Designing a minibinder against peptidase M22 glycoprotease

The target is peptidase M22 glycoprotease from Treponema, or possibly one domain of it.

Target sequence: MKSLAIDSASPCMVIAAKNGNEKATLSLDIGMKQSQRILPAIDDILAQVGLKPADLDYMALCEGPGTFTGLRLAFSALKAIELSCGKPIYGIPSLEAYAFPFRDFGGTVVSVIDAKKDQFFAAAYENGTCVLEAEDTTAEKIAAFLGRRGTKSLVVGPDAALFSEKIREADGALDIISFSSQPNPTDALFTIAENLIEQKKEPLKDYDGPVYLRKSEAELALDAK

Its site is mostly helical. One stretch runs from Ser35 to Asp43 and another from Arg72 to Ser84, with Lys33, Lys52 and Pro53 nearby.

The starting binder has 63 residues: HIELDFDPNLPNIDLTTFMYYYFVYKAKAEEQGESFTFEYHFDKFIEFLEKYGYDDLIEELEN

Modelled complex:
């Protein structure tokens, strides 16, 4: 299939394009205005595999949780292609996309994103099956959960190193390994999206947007009225 | 350069608006054999936003 995938749920933006067996991937961890770089980057990555936006069969992205700016940027870029070329978008939970490459680990795969304020967006998977739904929580609560599972754990995601430090402080007896390299979930995005297409699942609709597990400061202020 | 024609009466001018115009006008420029550069069209969109007072969107686009 001919497809474009974006992960911008973390500050390092990863973009990939696929044309059958041809694939190109780039990552932008440039500390610059990403809104000005994403559009030329999409054109460049598509050109690497001989595609234009109109040639695509589908698009996929990490839908959240993640950084507000990164998620909004990726959604806007793919929505613009959908509107101009009529191509469908499949949103994949960010934590699932980060965990998917490690589904054969045999223990508990803990996928994490730094949620700030000493909290994390976290989900857990065993043999590719979700055993802890995505939530905004603390390392202490995840440590208690893992202690009850009693399995070896693999920590993945863009903030795996930070989380591993915090969870070892909470319970130094836990059997954990950290995969601390910057994730590239774009192969997972392609695979999960194509599984959804095969299952005849609906693409994102006009009212669908990023998944946020924590209310903004402004939303919390309004709710407290 | 192909000229962008931003409609000031569009009901919802946001980040997606610029990106939509980018893809539409890039395809049109290729069809017509005209020049299309991201930097030129980004600057023109910023000028439009300044004229119509979209300061928050300008901040987002430039940061």

Every complex here is a computed model, and every binding outcome is a prediction drawn from such models rather than a measurement. Each step mutates the binder and compares the result with the reference, the best design so far.

Step 1. What do phenylalanine in place of Leu15, methionine in place of Phe23 and isoleucine in place of Lys26 do to binding? Prediction: they weaken it greatly. In the reference, all three lie in helix 1, where Leu15 meets the target's Leu73 and Ser76, Phe23 its Leu39, Pro53, Ala80 and Ile81, and Lys26 its Asp43. The variant cannot be placed reliably, so no single mutation can be blamed.

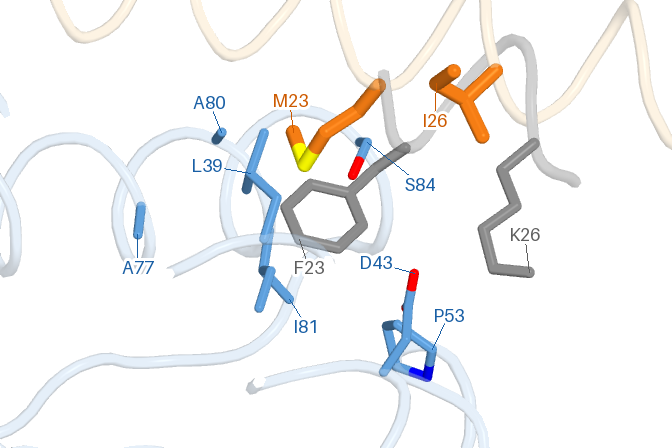
Methionine in place of Phe23 and isoleucine in place of Lys26, overlaid on the earlier pose near the target's Leu39, Asp43 and Ile81, with old side chains gray, new ones orange and target residues blue. Throughout, dashed lines are the polar contacts of just the one model drawn; some don't hold up in repeat predictions, and the text doesn't count them.

Step 2. True or false: with tryptophan in place of Met19, methionine in place of Phe23 and glutamine in place of Glu62, the binder holds less tightly than the reference. Prediction: true, by a wide margin. Again no trustworthy complex emerges. Met19 normally rests against the target's Leu39, Ser76 and Ala77, whereas Glu62 only grazes the site. Crowding at 19 or loss of the ring at 23 are plausible causes.

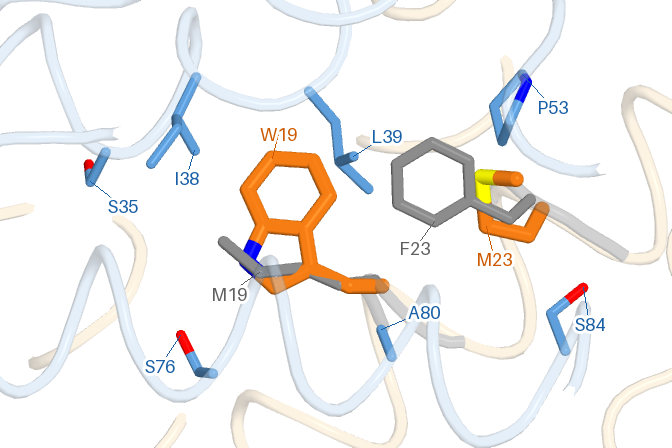
Tryptophan in place of Met19 and methionine in place of Phe23, with the target's Leu39, Ser76 and Ala80.

Step 3. If you tried leucine in place of Phe42, what outcome would you anticipate? Prediction: a large improvement in binding. The helix 2 phenylalanine leans on the target's Gln36, while leucine has no lasting partner, and the binder's Leu61 loses a backbone hydrogen bond to the target's Ser35. These losses do not explain the gain. The Leu42 variant becomes the reference.

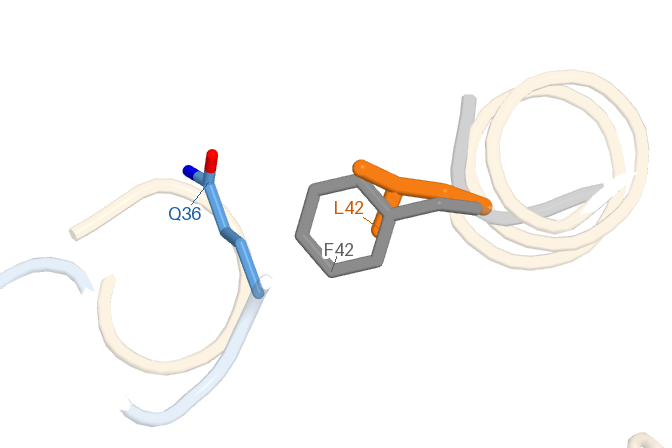
Leucine in place of Phe42, with the target's Gln36.

Step 4. What does isoleucine in place of Thr16 do to binding? Prediction: it weakens it sharply. This helix 1 threonine hydrogen-bonds to the target's Ser76 and touches Lys79; isoleucine touches both but has no hydroxyl to offer. The binder shifts, gaining contacts with the target's Leu83, Asp206 and Tyr207, while its Leu15, Phe18 and Lys26 lose interactions with Leu73, Leu39 and Asp43, respectively. That displacement may account for the cost.

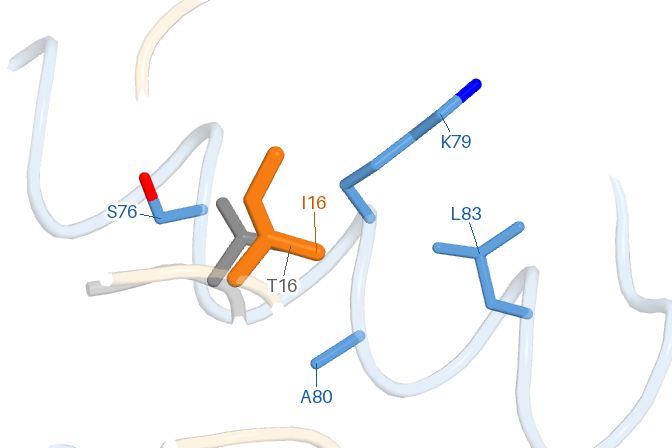
Isoleucine in place of Thr16, with the target's Ser76 and Lys79.

Step 5. True or false: aspartate in place of Tyr20 makes the binder hold less tightly than the reference. Prediction: true, far less tightly. The helix 1 tyrosine covers the target's Ala80, Leu83 and Ser84, and the variant has no dependable placement. A short, charged side chain probably suits this largely nonpolar patch poorly.

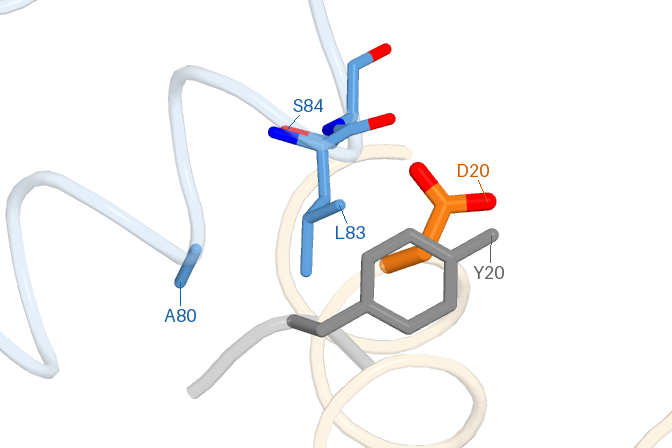
Aspartate in place of Tyr20, overlaid on the earlier pose beside the target's Ala80, Leu83 and Ser84.

Step 6. If you tried isoleucine in place of Thr16, phenylalanine in place of His41 and phenylalanine in place of Leu42, what would you anticipate? Prediction: an improvement in binding. Ile16 gives up the hydrogen bond but lies against the target's Ser76 and Lys79. The restored Phe42 regains the target's Gln36, although the binder's Glu62 loses a backbone hydrogen bond to it. Position 41, in helix 2, has no regular target partner before or after. Since isoleucine alone did badly, context evidently matters, but no mutation can claim the credit individually. All three enter the new reference.

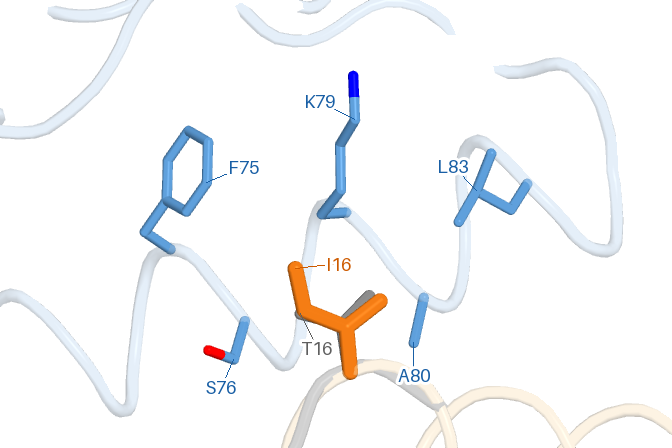
Isoleucine in place of Thr16, with the target's Ser76, Lys79 and Leu83.

Step 7. What does phenylalanine in place of Met19 do to binding? Prediction: it weakens it. The ring keeps methionine's target partners, Leu39, Ser76 and Ala77, and adds Ser35, Ile38 and Leu73. More contact need not mean a better fit: a flexible chain may settle between the target's helices more easily than a rigid ring.

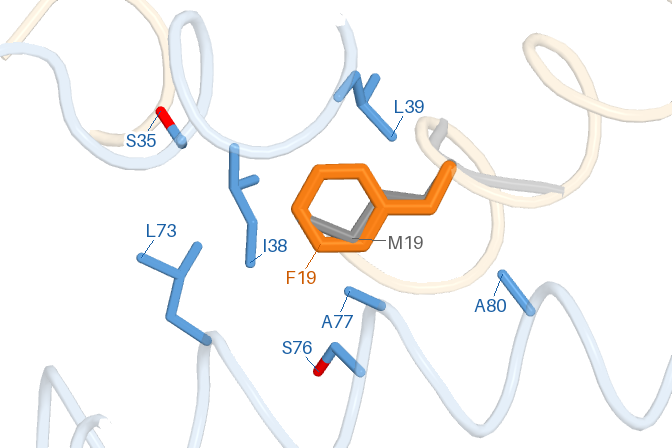
Phenylalanine in place of Met19, among the target's Ile38, Leu39, Leu73 and Ser76.

Step 8. True or false: histidine in place of Tyr22, tryptophan in place of Phe23 and tyrosine in place of Glu30 together loosen binding. Prediction: true, the variant binds less tightly. Along helix 1, His22 keeps the target's Leu39 but loses tyrosine's hydrogen bond to Asp43. Trp23 retains phenylalanine's contacts and also reaches Asp43, while Tyr30 merely touches the target's Lys52, where glutamate formed a salt bridge. The lost polar pairings may contribute.

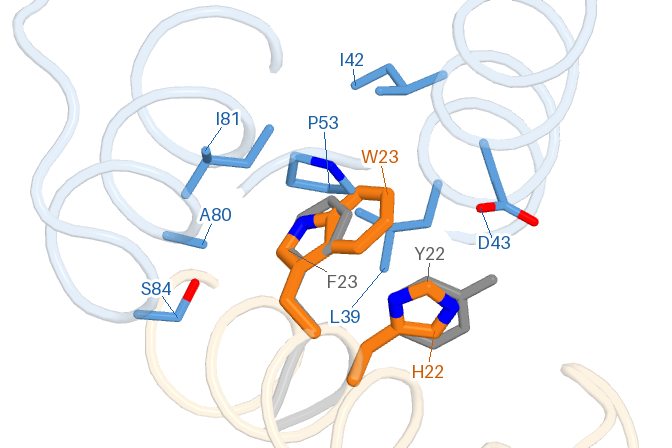
Histidine in place of Tyr22 and tryptophan in place of Phe23, with the target's Leu39, Ile42 and Asp43.

Step 9. If you tried glutamate in place of Ile16, leucine in place of Tyr22 and tyrosine in place of Lys26, what would you anticipate? Prediction: a steep decline in binding. No credible arrangement is found. The mutations put a charge at the position facing the target's Ser76 and Lys79, and remove both Tyr22's hydrogen bond and Lys26's salt bridge to its Asp43. Their separate costs are unknown.

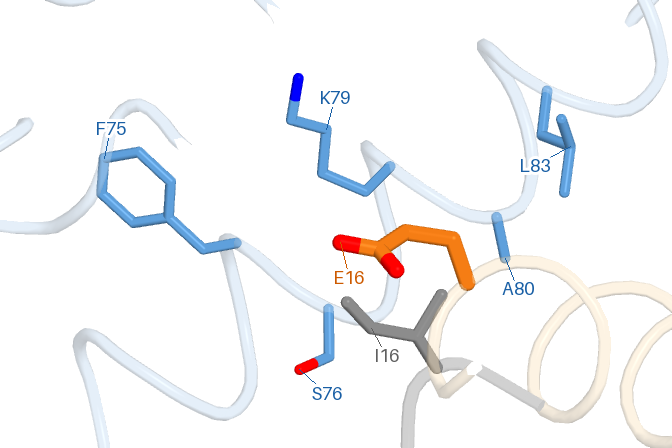
Glutamate in place of Ile16, with the target's Ser76 and Lys79.

Step 10. What does valine in place of Ile16 do to binding? Prediction: nothing notable; it holds steady. Valine, also nonpolar and branched near the backbone, meets the same Ser76 and Lys79 on the target. Isoleucine's extra carbon seems dispensable, but the reference keeps it.

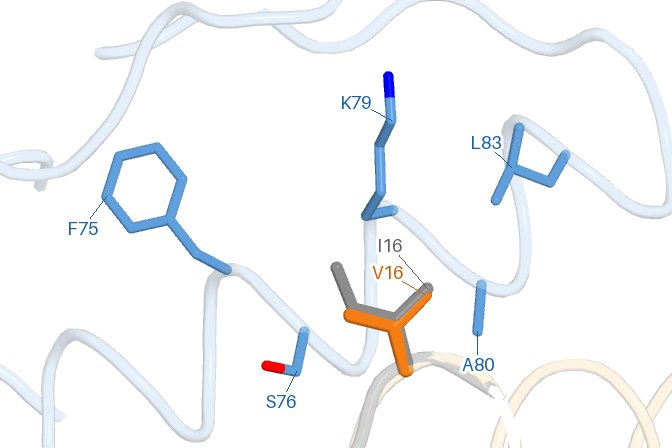
Valine in place of Ile16, with the target's Ser76 and Lys79.

Step 11. True or false: tyrosine in place of Leu15, phenylalanine in place of Tyr20 and tyrosine in place of Phe38 give looser binding than the reference. Prediction: true, much looser. Tyr15 keeps the target's Leu73 but loses Arg72 and Ser76, while the rings at 20 and 38 keep their partners. The binder's Phe42 and Leu61 also let go of the target's Gln36, and its Asn63 of Lys33. Position 15 is a suspect, though it is not isolated.

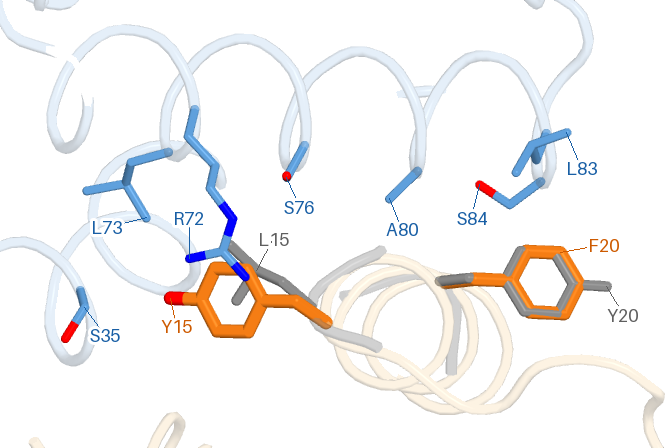
Tyrosine in place of Leu15 and phenylalanine in place of Tyr20, with the target's Arg72, Leu73, Leu83 and Ser84.

Step 12. If you tried methionine in place of Glu62, what would you anticipate? Prediction: essentially no change in binding. Either side chain at this helix 3 position only brushes the target's Lys33 and Gln36, so the charge probably matters little. Glu62 stays.

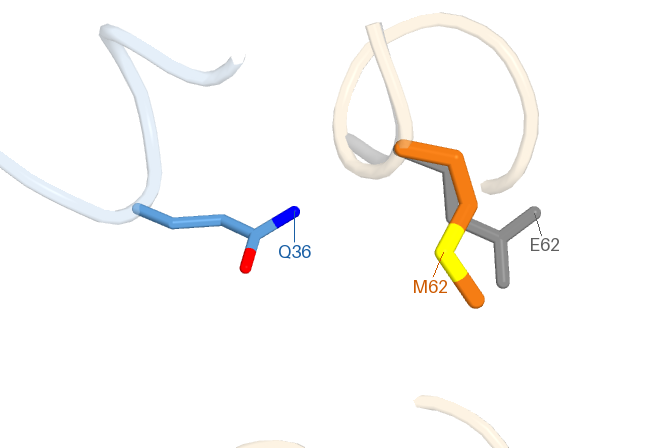
Methionine in place of Glu62, with the target's Gln36.

Step 13. What does tyrosine in place of Ile16 do to binding? Prediction: it weakens it. Tyrosine still reaches the target's Lys79 but loses Ser76. A long, flat side chain may be unable to tuck in where a compact one does.

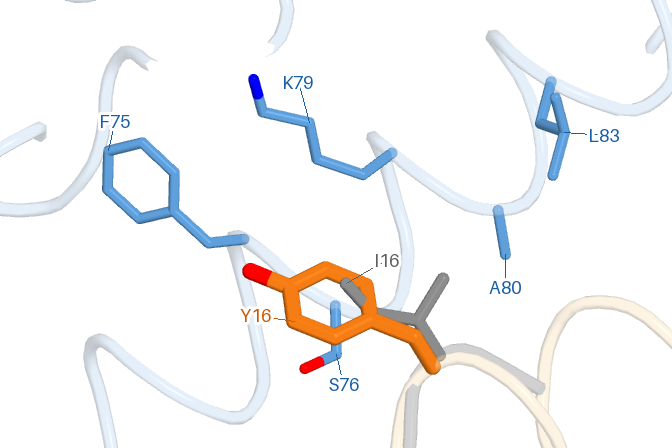
Tyrosine in place of Ile16, with the target's Ser76 and Lys79.

Step 14. True or false: tryptophan in place of Ile16 makes the binder hold less tightly than the reference. Prediction: true, and markedly so. Tryptophan keeps the target's Ser76 and Lys79 and spreads onto Ala80 and Leu83. Taken with the valine and tyrosine results, this suggests limited room here, however much surface a large ring touches.

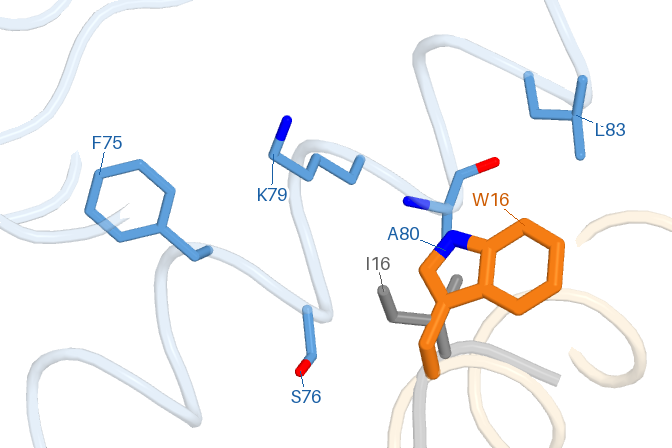
Tryptophan in place of Ile16, with the target's Ser76, Lys79, Ala80 and Leu83.

Step 15. If you tried asparagine in place of Phe38, what would you anticipate? Prediction: a large decline in binding. The helix 2 ring sits against the target's Gln36, Leu39 and Pro40, and the small, polar asparagine holds none of them. The binder moves, its Phe18 leaving the target's Leu39, its Phe42 leaving Gln36, and its Glu60 losing a salt bridge to Arg72. Phe38 appears to anchor the wider interface.

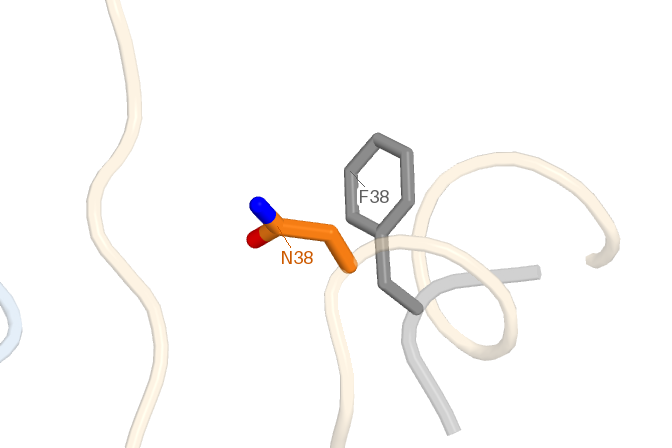
Asparagine in place of Phe38, with the old binder overlaid on the new pose and no target residue near enough to draw.

Step 16. What does glutamate in place of Asn63 do to binding? Prediction: it leaves it about the same. This terminal residue hydrogen-bonds to the target's Lys33 backbone to backbone, which either amino acid can do. The reference retains Asn63.

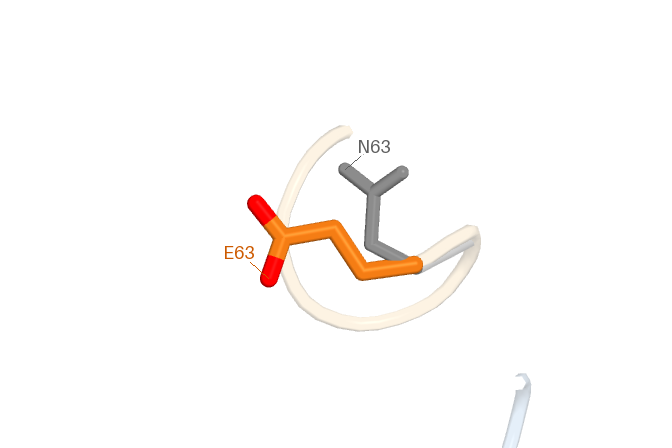
Glutamate in place of Asn63, with no target residue near enough to draw.

Step 17. True or false: lysine in place of Gln32, leucine in place of Glu34 and asparagine in place of Glu62 together loosen binding. Prediction: false; binding is roughly equal. Position 32 in helix 1 and position 34 in a loop make no persistent target contact either way. Asn62 skims the target's Lys33 and Gln36, as glutamate does, and also Met32. These positions seem peripheral, and the mutations are not kept.

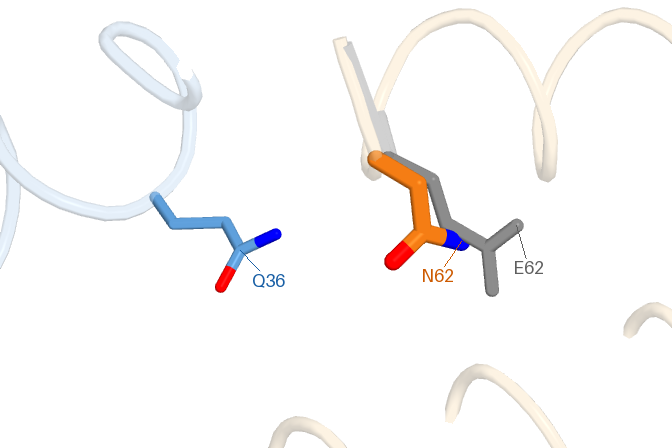
Asparagine in place of Glu62, with the target's Gln36.

Step 18. If you tried tyrosine in place of Leu15, phenylalanine in place of Tyr22 and methionine in place of Glu60, what would you anticipate? Prediction: a severe decline in binding. Tyr15 abandons the target's Arg72, Leu73 and Ser76 for Ser35. Phe22 keeps the target's Leu39 but lacks the hydroxyl for Asp43, and Met60, in helix 3, trades the Arg72 salt bridge for a glancing touch on Ser35. Any of these losses could contribute.

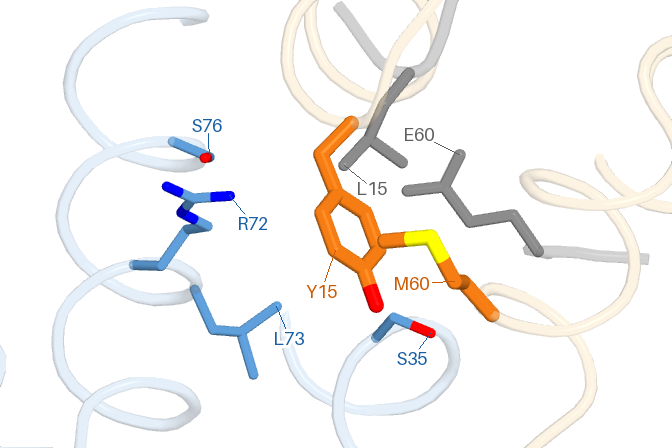
Tyrosine in place of Leu15 and methionine in place of Glu60, with the target's Ser35, Arg72, Leu73 and Ser76.

The best design overall is the reference from step 6: HIELDFDPNLPNIDLITFMYYYFVYKAKAEEQGESFTFEYFFDKFIEFLEKYGYDDLIEELEN

With position 42 back to phenylalanine, it differs from the start only by isoleucine in place of Thr16 and phenylalanine in place of His41. It is predicted to bind far better than the start, through a confidently modeled interface.

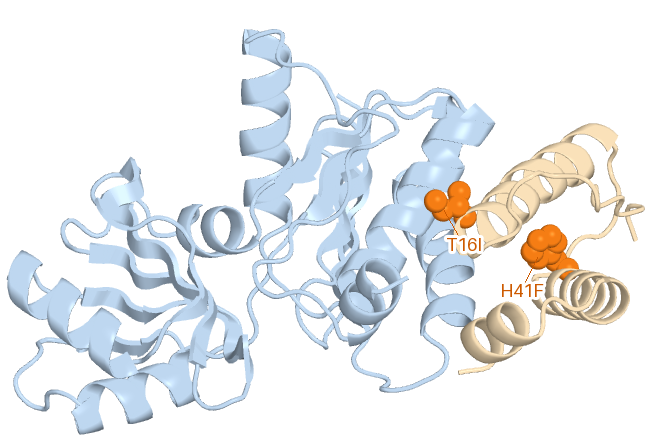
The final complex, with the target pale blue, the binder pale orange and side chains that differ from the start as orange spheres.

What, then, does this target want? The predictions favor a largely nonpolar face on the binder's helix 1, supported by helix 2. Single mutations argue for flexible Met19 against the target's Leu39, Ser76 and Ala77, a ring at 20 over its Leu83 and Ser84, and Phe38 against its Gln36, Leu39 and Pro40. Position 16 favors a compact, branched side chain, with isoleucine or valine serving when phenylalanines occupy 41 and 42.

Evidence from combined mutations, which is less direct, favors keeping Leu15 by the target's Leu73 and Phe23 in the patch around its Ile81. It also favors polar partners for the target's charges: Tyr22 and Lys26 for Asp43, Glu30 for Lys52 and Glu60 for Arg72. Binder positions 32, 34, 62 and 63 appear tolerant. The predictions discourage bulky rings at 16 and 19, short polar side chains at 20 and 38, and assuming that a mutation behaves alike in every background.